# Mutating an antibody Fv against a Fusobacteriales redox disulfide protein

The target was a hybrid cluster protein-associated redox disulfide domain-containing protein from Fusobacteriales, or possibly one domain of it. The site comprised several helical stretches and adjoining glycine-rich loops.

Target sequence: MVTKDMNILEAAQKYPVITTIFKKYGLGCIGCMVAAGETLGEGLEAHGLNADAVVAEINKLIEEENK

Starting antibody Fv: VH: EVQLVESGGGLVQPGGSLRLSCAASGFNFDEAQMNWVRQAPGKGLEWVGEIPSSIRRGTTHYAESVKGRFTISRDDSKNSLYLQMNSLKTEDTAVYYCARDGGYYDEETGELQEGMPWGQGTTVTVSS VL: DIVMTQTPLSLSVTPGQPASISCKSSQSEDENLLPHYLNWVLQKPGQSPQRLIYEASNRDSGVPDRFSGSGSGTDFTLKISRVEAEDVGVYYCMQDFSGWTFGQGTKLEIK

Here is the predicted structure of the unmutated complex.
């Protein structure tokens, strides 16, 4: 599971499936956010997204991948 | 049908300025991230920069070779992407393409729009 | 900065024979993620570029199944099982993880 306080690189390395969500929401330059050391919450909110809602969507995908 | 059409290329002297346009149709332009890519004569493709979708509040990013000289902007009411090129150099001579990022989520329909369309290119020549 | 290195830079292939193009990324820290952002682009003579493969192995709509992509980590391959005359052009690998970065291109010719 991931939280909005997790570092983006750490979260994505552990759960590569979250790139599906990054692409769904059109988050450009993922490598830029990684290089800046941003958290999931910081990156999502900087793009005008509700971080709690998107993190919940990510965690739903992670659960589906583990079944 | 998705279309991207570049215009505004031409001959300009070193140190000059030029503004390129890219007219988009067939997709929800305001939801798409857009890119400029160039190709010098006989050379490979080189990314110039990107501008995020208008609904995502991101920032523009540029290749180091053009940073500070080129500015990408968009006008969603005209479905248009722009490249303002200042302080032009001979090495900026190239065909300039606009391209949409691969895949975007259409907020209204909830469907993922696929593909990575490119325009036909517009030629910029920087020469004395 | 990410560097994408293609080999070979030029191929001359008899029609009906296979072709293989290698692409290596300098970006090793994010190697779990790179396959999700690795693309293959073809520029046919006198034409605009067109994407063939996205996410390392998925063909875009309309791309013939003789094209296949594979790879993981920082090493990727494009294969054409049987080269046809219409396949001539320059093939680029491209990452879109951090801006866009193209390889040098591989020119495919019919011999």
């Amino acid at each position: 599971m991931v939280t909005k306080d997790m570092n983006i690189l750490e979260a994505a390395q552990k759960y590569p499936v979250i790139t599906t969500i990054f692409k769904k929401y059109g988050l450009g330059c993922i490598g830029c956010m990684v290089a800046a050391g941003e958290t999931l919450g910081e990156g999502l909110e900087a793009h005008g997204l509700n971080a709690d809602a998107v993190v919940a969507e990510i965690n739903k995908l992670i659960e589906e991948e583990n079944k | 049908e998705v279309q991207l059409v570049e215009s505004g290329g031409g001959l300009v002297q070193p140190g000059g300025s030029l503004r390129l346009s890219c007219a988009a149709s067939g997709f929800n332009f305001d939801e798409a991230q857009m890119n400029w890519v160039r190709q010098a004569p006989g050379k490979g493709l080189e990314w110039v920069g990107e501008i995020p979708s208008s609904i995502r509040r991101g920032t523009t990013h540029y290749a180091e070779s053009v940073k500070g000289r080129f500015t990408i902007s968009r006008d969603d009411s005209k479905n248009s992407l722009y490249l303002q090129m200042n302080s032009l150099k001979t090495e900026d001579t190239a065909v300039y393409y606009c391209a949409r990022d691969g895949g975007y989520y259409d907020e209204e329909t909830g469907e993922l729009q696929e593909g990575m369309p490119w325009g036909q290119g517009t030629t910029v020549t920087v020469s004395s | 900065d990410i560097v994408m290195t293609q080999t070979p830079l030029s191929l001359s292939v008899t029609p009906g024979q296979p072709a293989s193009i290698s692409c290596k990324s300098s970006q090793s820290e994010d190697e779990n993620l790179l396959p999700h952002y690795l693309n293959w682009v073809l520029q046919k003579p006198g034409q605009s570029p067109q994407r063939l493969i996205y996410e390392a192995s998925n063909r875009d709509s309309g791309v013939p199944d003789r094209f296949s992509g594979s790879g993981s980590g920082t090493d990727f391959t494009l294969k054409i099982s049987r080269v046809e005359a219409e396949d001539v052009g320059v093939y680029y690998c491209m990452q879109d993880f951090s801006g866009w970065t193209f390889g040098q291109g591989t020119k495919l010719e019919i011999k």

Residues are numbered sequentially along each chain, not by an antibody scheme. All structures and changes in binding came from computation, not measurement. Each trial was built on, and compared with, the best design so far, called the working design.

## Trial 1: heavy-chain R56Y / light-chain Y37G

Heavy-chain R56 lay against target Y25 and H47 and hydrogen-bonded to the Y25 backbone, while light-chain Y37 touched target T19, K23 and I30. With tyrosine and glycine in their places, the variant ranked far lower. It could not be placed reliably on the target, so its contacts were unknown. Losing either arginine's reach or the light-chain ring could have been responsible.

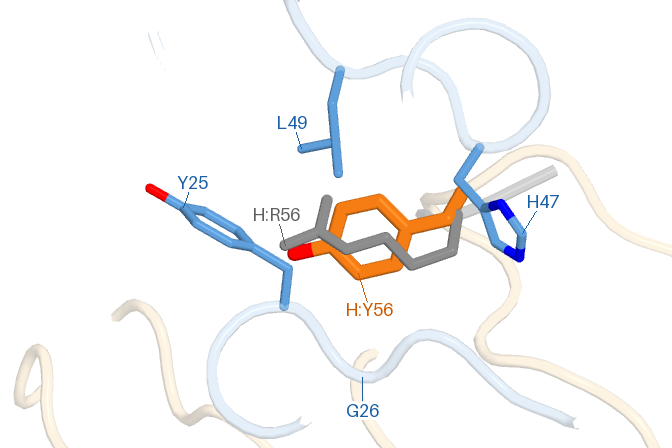
Heavy-chain R56Y overlaid on the earlier pose, with the old side chain gray, the new one orange, and target Y25, G26, H47 and L49 blue. Only one of the repeated predictions is pictured each time, with dashes for its possible hydrogen bonds; only those that persist from model to model count as bonds in the text.

## Trial 2: heavy-chain R57L / light-chain F97V

Leucine replaced heavy-chain R57, which touched target H47 and G48. Valine replaced light-chain F97, which covered target I30 and G31 and joined them through backbone hydrogen bonds. The predicted effect was strongly negative. No dependable model of the complex emerged. Both side chains had shrunk, possibly leaving gaps, but their effects could not be separated.

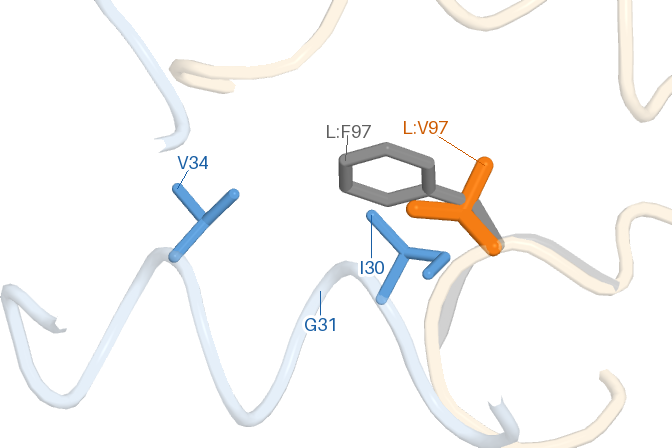
Light-chain F97V overlaid on the earlier pose, beside target I30, G31 and V34.

## Trial 3: heavy-chain P52T

Heavy-chain P52, which had no consistent target contact, became threonine. This variant ranked higher and became the working design. The threonine only grazed target G26, G28 and H47, but heavy-chain E50 gained a hydrogen bond to the backbone of target C29. Removing proline's constraint may have let the binder loop settle more favorably.

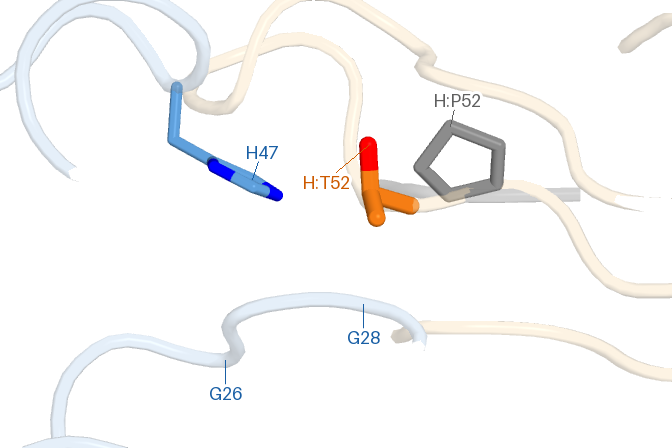
Heavy-chain P52T near target G26, G28 and H47.

## Trial 4: light-chain D30Y

Tyrosine replaced light-chain D30, which scarcely reached target L9 and Q13. The result was a much better predicted binder, and the mutation was carried forward. The ring rested against target L9 and V34, probably covering hydrophobic surface that suited a short, charged aspartate poorly. Elsewhere, heavy-chain Q33 gained a hydrogen bond to the target G28 backbone, and light-chain S98 loosened from target G31.

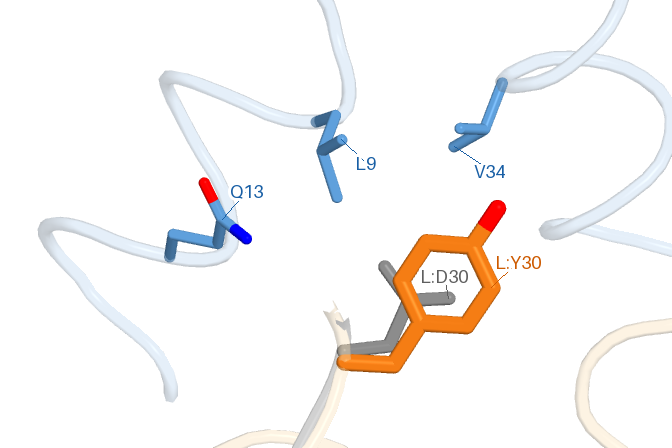
Light-chain D30Y with target L9, Q13 and V34.

## Trial 5: heavy-chain T52F

Heavy-chain T52, in light contact with target G26, L27, G28 and H47, became phenylalanine. The mutation was expected to hurt. Although the ring packed against target L27, C29 and H47, heavy-chain E50 lost its packing on target G28 and C29 and its hydrogen bond to the latter. The added bulk seemingly displaced a more useful neighbor.

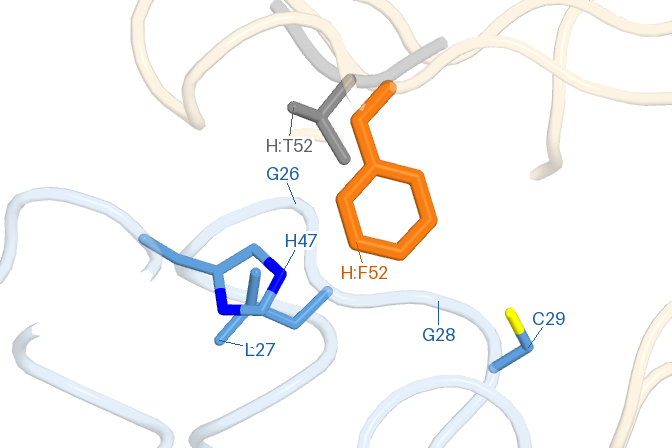
Heavy-chain T52F beside target G26 through C29 and H47.

## Trial 6: light-chain Y37R

Arginine replaced light-chain Y37, which lay against target T19 and K23. The variant ranked lower. Arginine kept both contacts and hydrogen-bonded to the T19 backbone, but brought a positive charge close to K23. Repulsion and loss of the ring may have outweighed the gains, which included a salt bridge from heavy-chain D101 to that lysine.

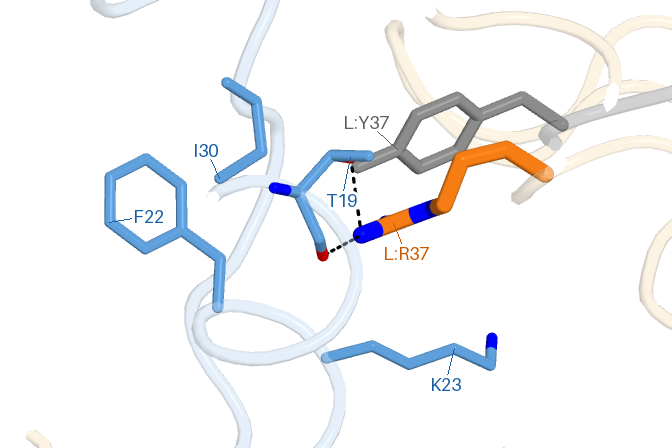
Light-chain Y37R among target T19, F22, K23 and I30.

## Trial 7: light-chain H36D/S98Q

Light-chain H36 touched target T19 and hydrogen-bonded through its backbone to target K23, while light-chain S98 skimmed target C29 and G31. Changing them to aspartate and glutamine gave a poorer predicted binder. The aspartate retained histidine's contacts and added a hydrogen bond to T19, and the glutamine packed against G31. These contacts did not explain the decline.

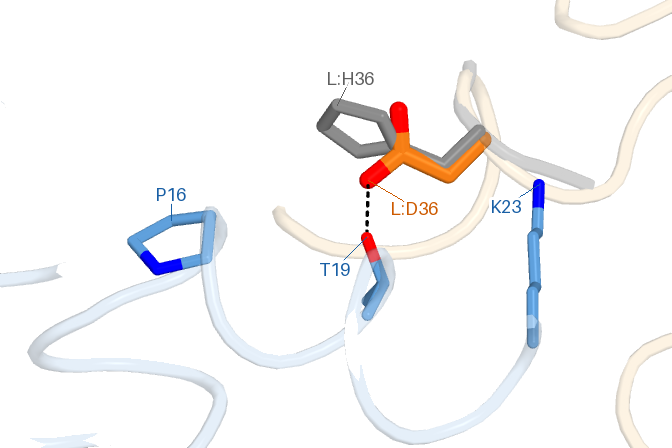
Light-chain H36D with target P16, T19 and K23.

## Trial 8: light-chain L33Y

Light-chain L33, nestled against target A12, Q13 and P16, became tyrosine. The design ranked far lower. The ring exchanged the P16 contact for target T19, and hydrogen bonds disappeared between light-chain E29 and target Q13 and between heavy-chain Q33 and target G28. Tyrosine was probably too large to fit without shifting its surroundings.

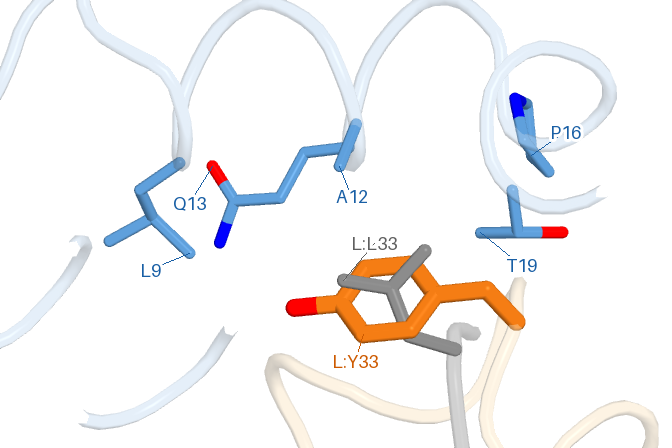
Light-chain L33Y near target L9, A12, Q13, P16 and T19.

## Trial 9: heavy-chain E50D / light-chain H36Y

Aspartate replaced heavy-chain E50, which touched target G28 and C29 and hydrogen-bonded to the C29 backbone. Tyrosine replaced light-chain H36, which contacted target T19 and K23. The predicted effect was negative. The tyrosine added contact with target P16, but the shorter acid no longer held the target loop. Lost reach was a plausible cause, though neither mutation was tested alone.

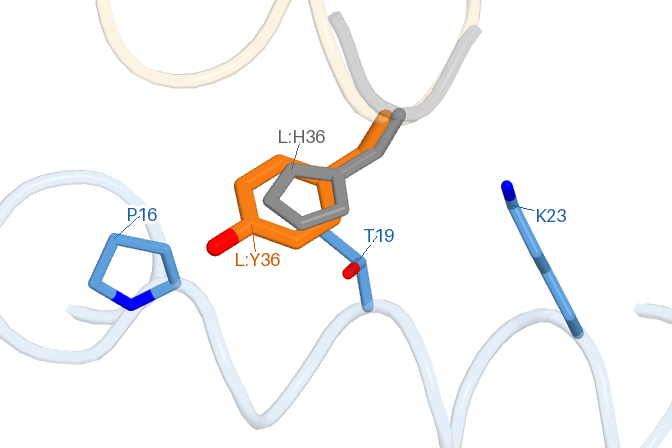
Light-chain H36Y beside target P16, T19 and K23.

## Trial 10: light-chain Y37D

Light-chain Y37, resting on target T19 and K23, became aspartate. This was expected to hurt greatly. The new aspartate and light-chain D96 both formed salt bridges with K23, but light-chain E55 lost its own, and the ring's packing vanished. Charge pairing apparently could not replace a broad aromatic surface, perhaps because acids are costly to remove from water.

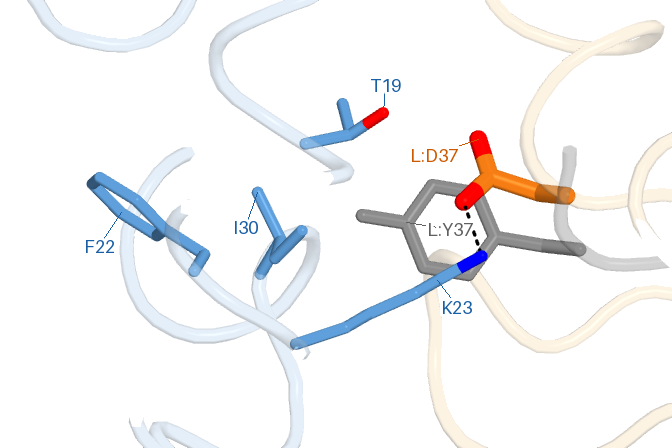
Light-chain Y37D with target T19, F22, K23 and I30.

## Trial 11: light-chain Y37L

Leucine took the place of light-chain Y37 against target T19 and K23. The variant was a poorer predicted binder. Leucine kept only the T19 contact, and the light-chain H36 backbone lost its hydrogen bond to K23. Together with the other substitutions here, this suggested that tyrosine's long, flat shape mattered beyond simple hydrophobicity.

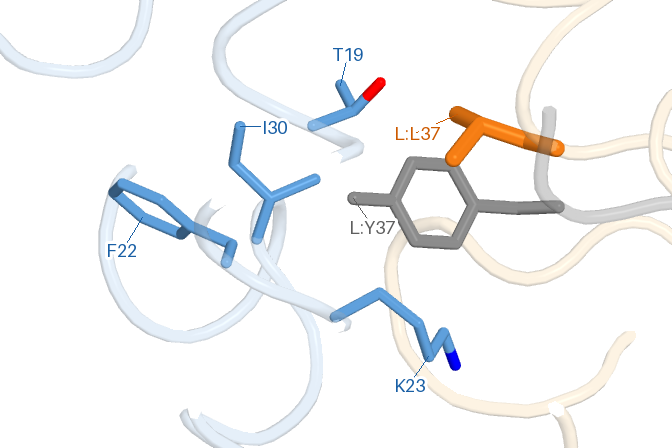
Light-chain Y37L near target T19, F22, K23 and I30.

## Trial 12: heavy-chain I55V

Heavy-chain I55, which just brushed target H47, was shortened to valine. The ranking was essentially unchanged, and the working design kept isoleucine. Valine remained peripheral, grazing target H47 and G48. Heavy-chain R56 lost a hydrogen bond to the H47 backbone, which suggested that this bond contributed little.

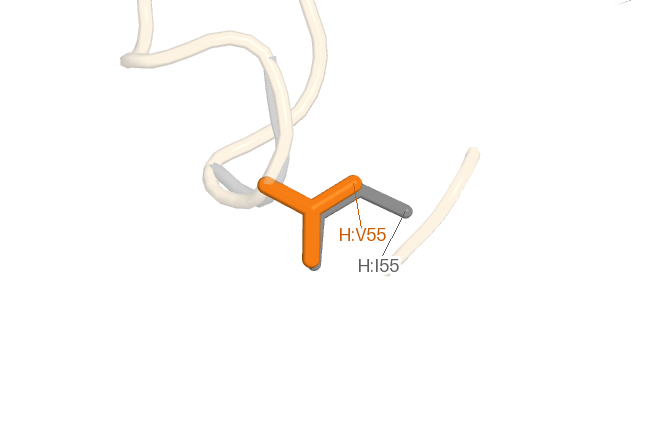
Heavy-chain I55V, with no target residue near enough to be drawn.

## Trial 13: light-chain E55Y

Tyrosine replaced light-chain E55, the salt-bridge partner of target K23. The predicted effect was large and negative. The ring packed against the lysine but could not balance its charge, the likely reason for the drop. New contacts from light-chain H36 to target P16 and T19 did not compensate.

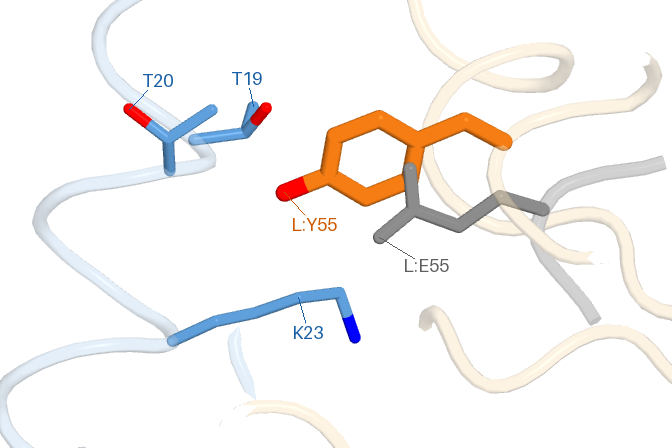
Light-chain E55Y beside target T19, T20 and K23.

## Trial 14: heavy-chain Q33V/S54T

Heavy-chain Q33 hydrogen-bonded to the target G28 backbone, whereas heavy-chain S54 had no persistent target contact. With valine and threonine in their places, the variant ranked higher and became the working design. Valine sat against target G26, and threonine still made no lasting contact. A compact nonpolar group may have suited the glycine's exposed surface, or threonine may have steadied the binder loop; the trial could not distinguish these.

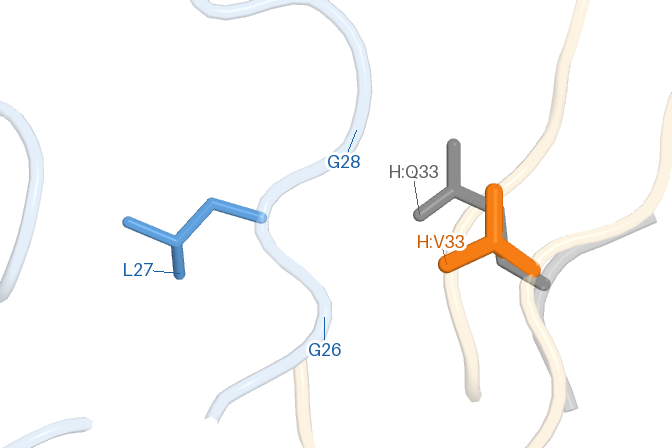
Heavy-chain Q33V with target G26, L27 and G28.

## Trial 15: light-chain F97P

Light-chain F97, which engaged target I30 and G31 through both packing and backbone hydrogen bonds, became proline. The result was a far poorer predicted binder. The hydrogen bonds survived but the packing did not, pointing to the ring's importance, although proline's rigidity may also have contributed.

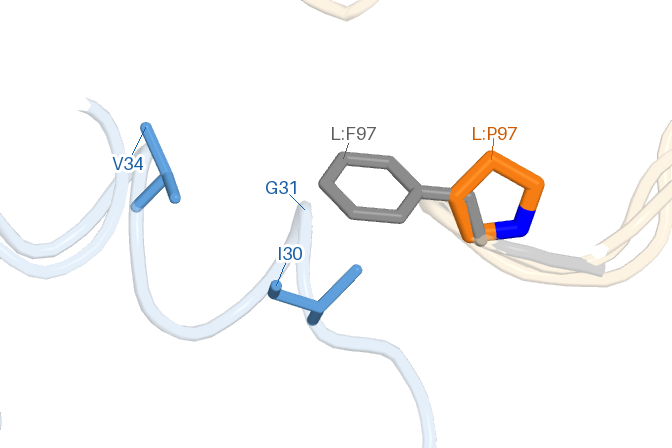
Light-chain F97P near target I30, G31 and V34.

## Trial 16: heavy-chain Y105L

Leucine replaced heavy-chain Y105, which leaned on target K24. The predicted effect was about neutral, and the mutation was not kept. Leucine made the same contact, so an aromatic ring seemed unnecessary there.

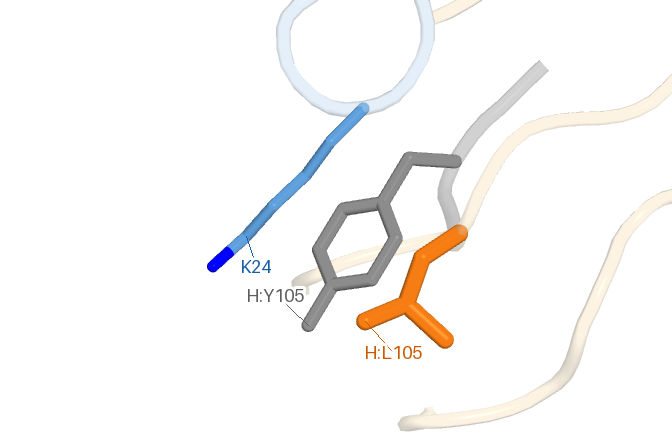
Heavy-chain Y105L beside target K24.

## The final design: heavy-chain Q33V/P52T/S54T and light-chain D30Y

The best design overall came from trial 14. It ranked far higher than the start, and its interface was modelled with confidence.

Final sequence: VH: EVQLVESGGGLVQPGGSLRLSCAASGFNFDEAVMNWVRQAPGKGLEWVGEITSTIRRGTTHYAESVKGRFTISRDDSKNSLYLQMNSLKTEDTAVYYCARDGGYYDEETGELQEGMPWGQGTTVTVSS VL: DIVMTQTPLSLSVTPGQPASISCKSSQSEYENLLPHYLNWVLQKPGQSPQRLIYEASNRDSGVPDRFSGSGSGTDFTLKISRVEAEDVGVYYCMQDFSGWTFGQGTKLEIK

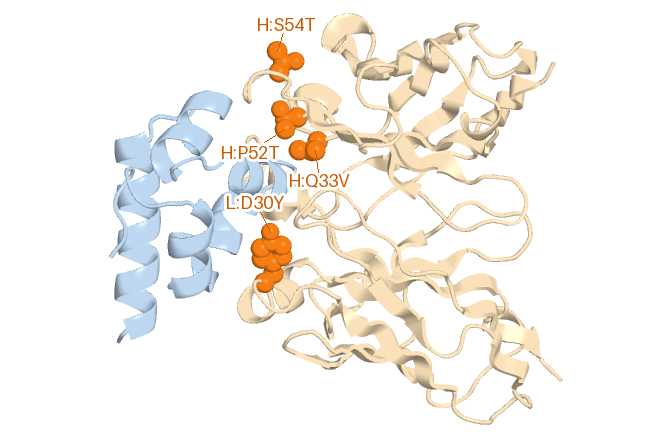
The final complex, with the target pale blue, the binder pale orange, and side chains that differ from the start as orange spheres.

## What this target wants from a binder

On the light-chain side, the predictions favored well-fitted nonpolar surfaces: tyrosine at 30 against target L9, leucine at 33 against target A12, Q13 and P16, and phenylalanine at 97 over target I30 and G31. Target K23 was best served by both a ring and an acid, light-chain Y37 and E55. Histidine remained preferred at light-chain 36, though its replacements were tested only alongside other mutations.

On the heavy-chain side, they favored modest side chains around the target's G26 to C29 loop: threonine at 52, and valine at 33 together with threonine at 54. Glutamate at heavy-chain 50 had the length to reach that loop's backbone. Heavy-chain R56 and R57 both contacted target H47, but their individual importance was unresolved. Heavy-chain 55 and 105 tolerated smaller hydrophobic residues.

The predictions argued against bulky rings at heavy-chain 52 or light-chain 33, removing the rings at light-chain 37 or 97, and giving up the acid at light-chain 55. An added hydrogen bond or salt bridge was not expected to help when it came at the cost of that aromatic packing.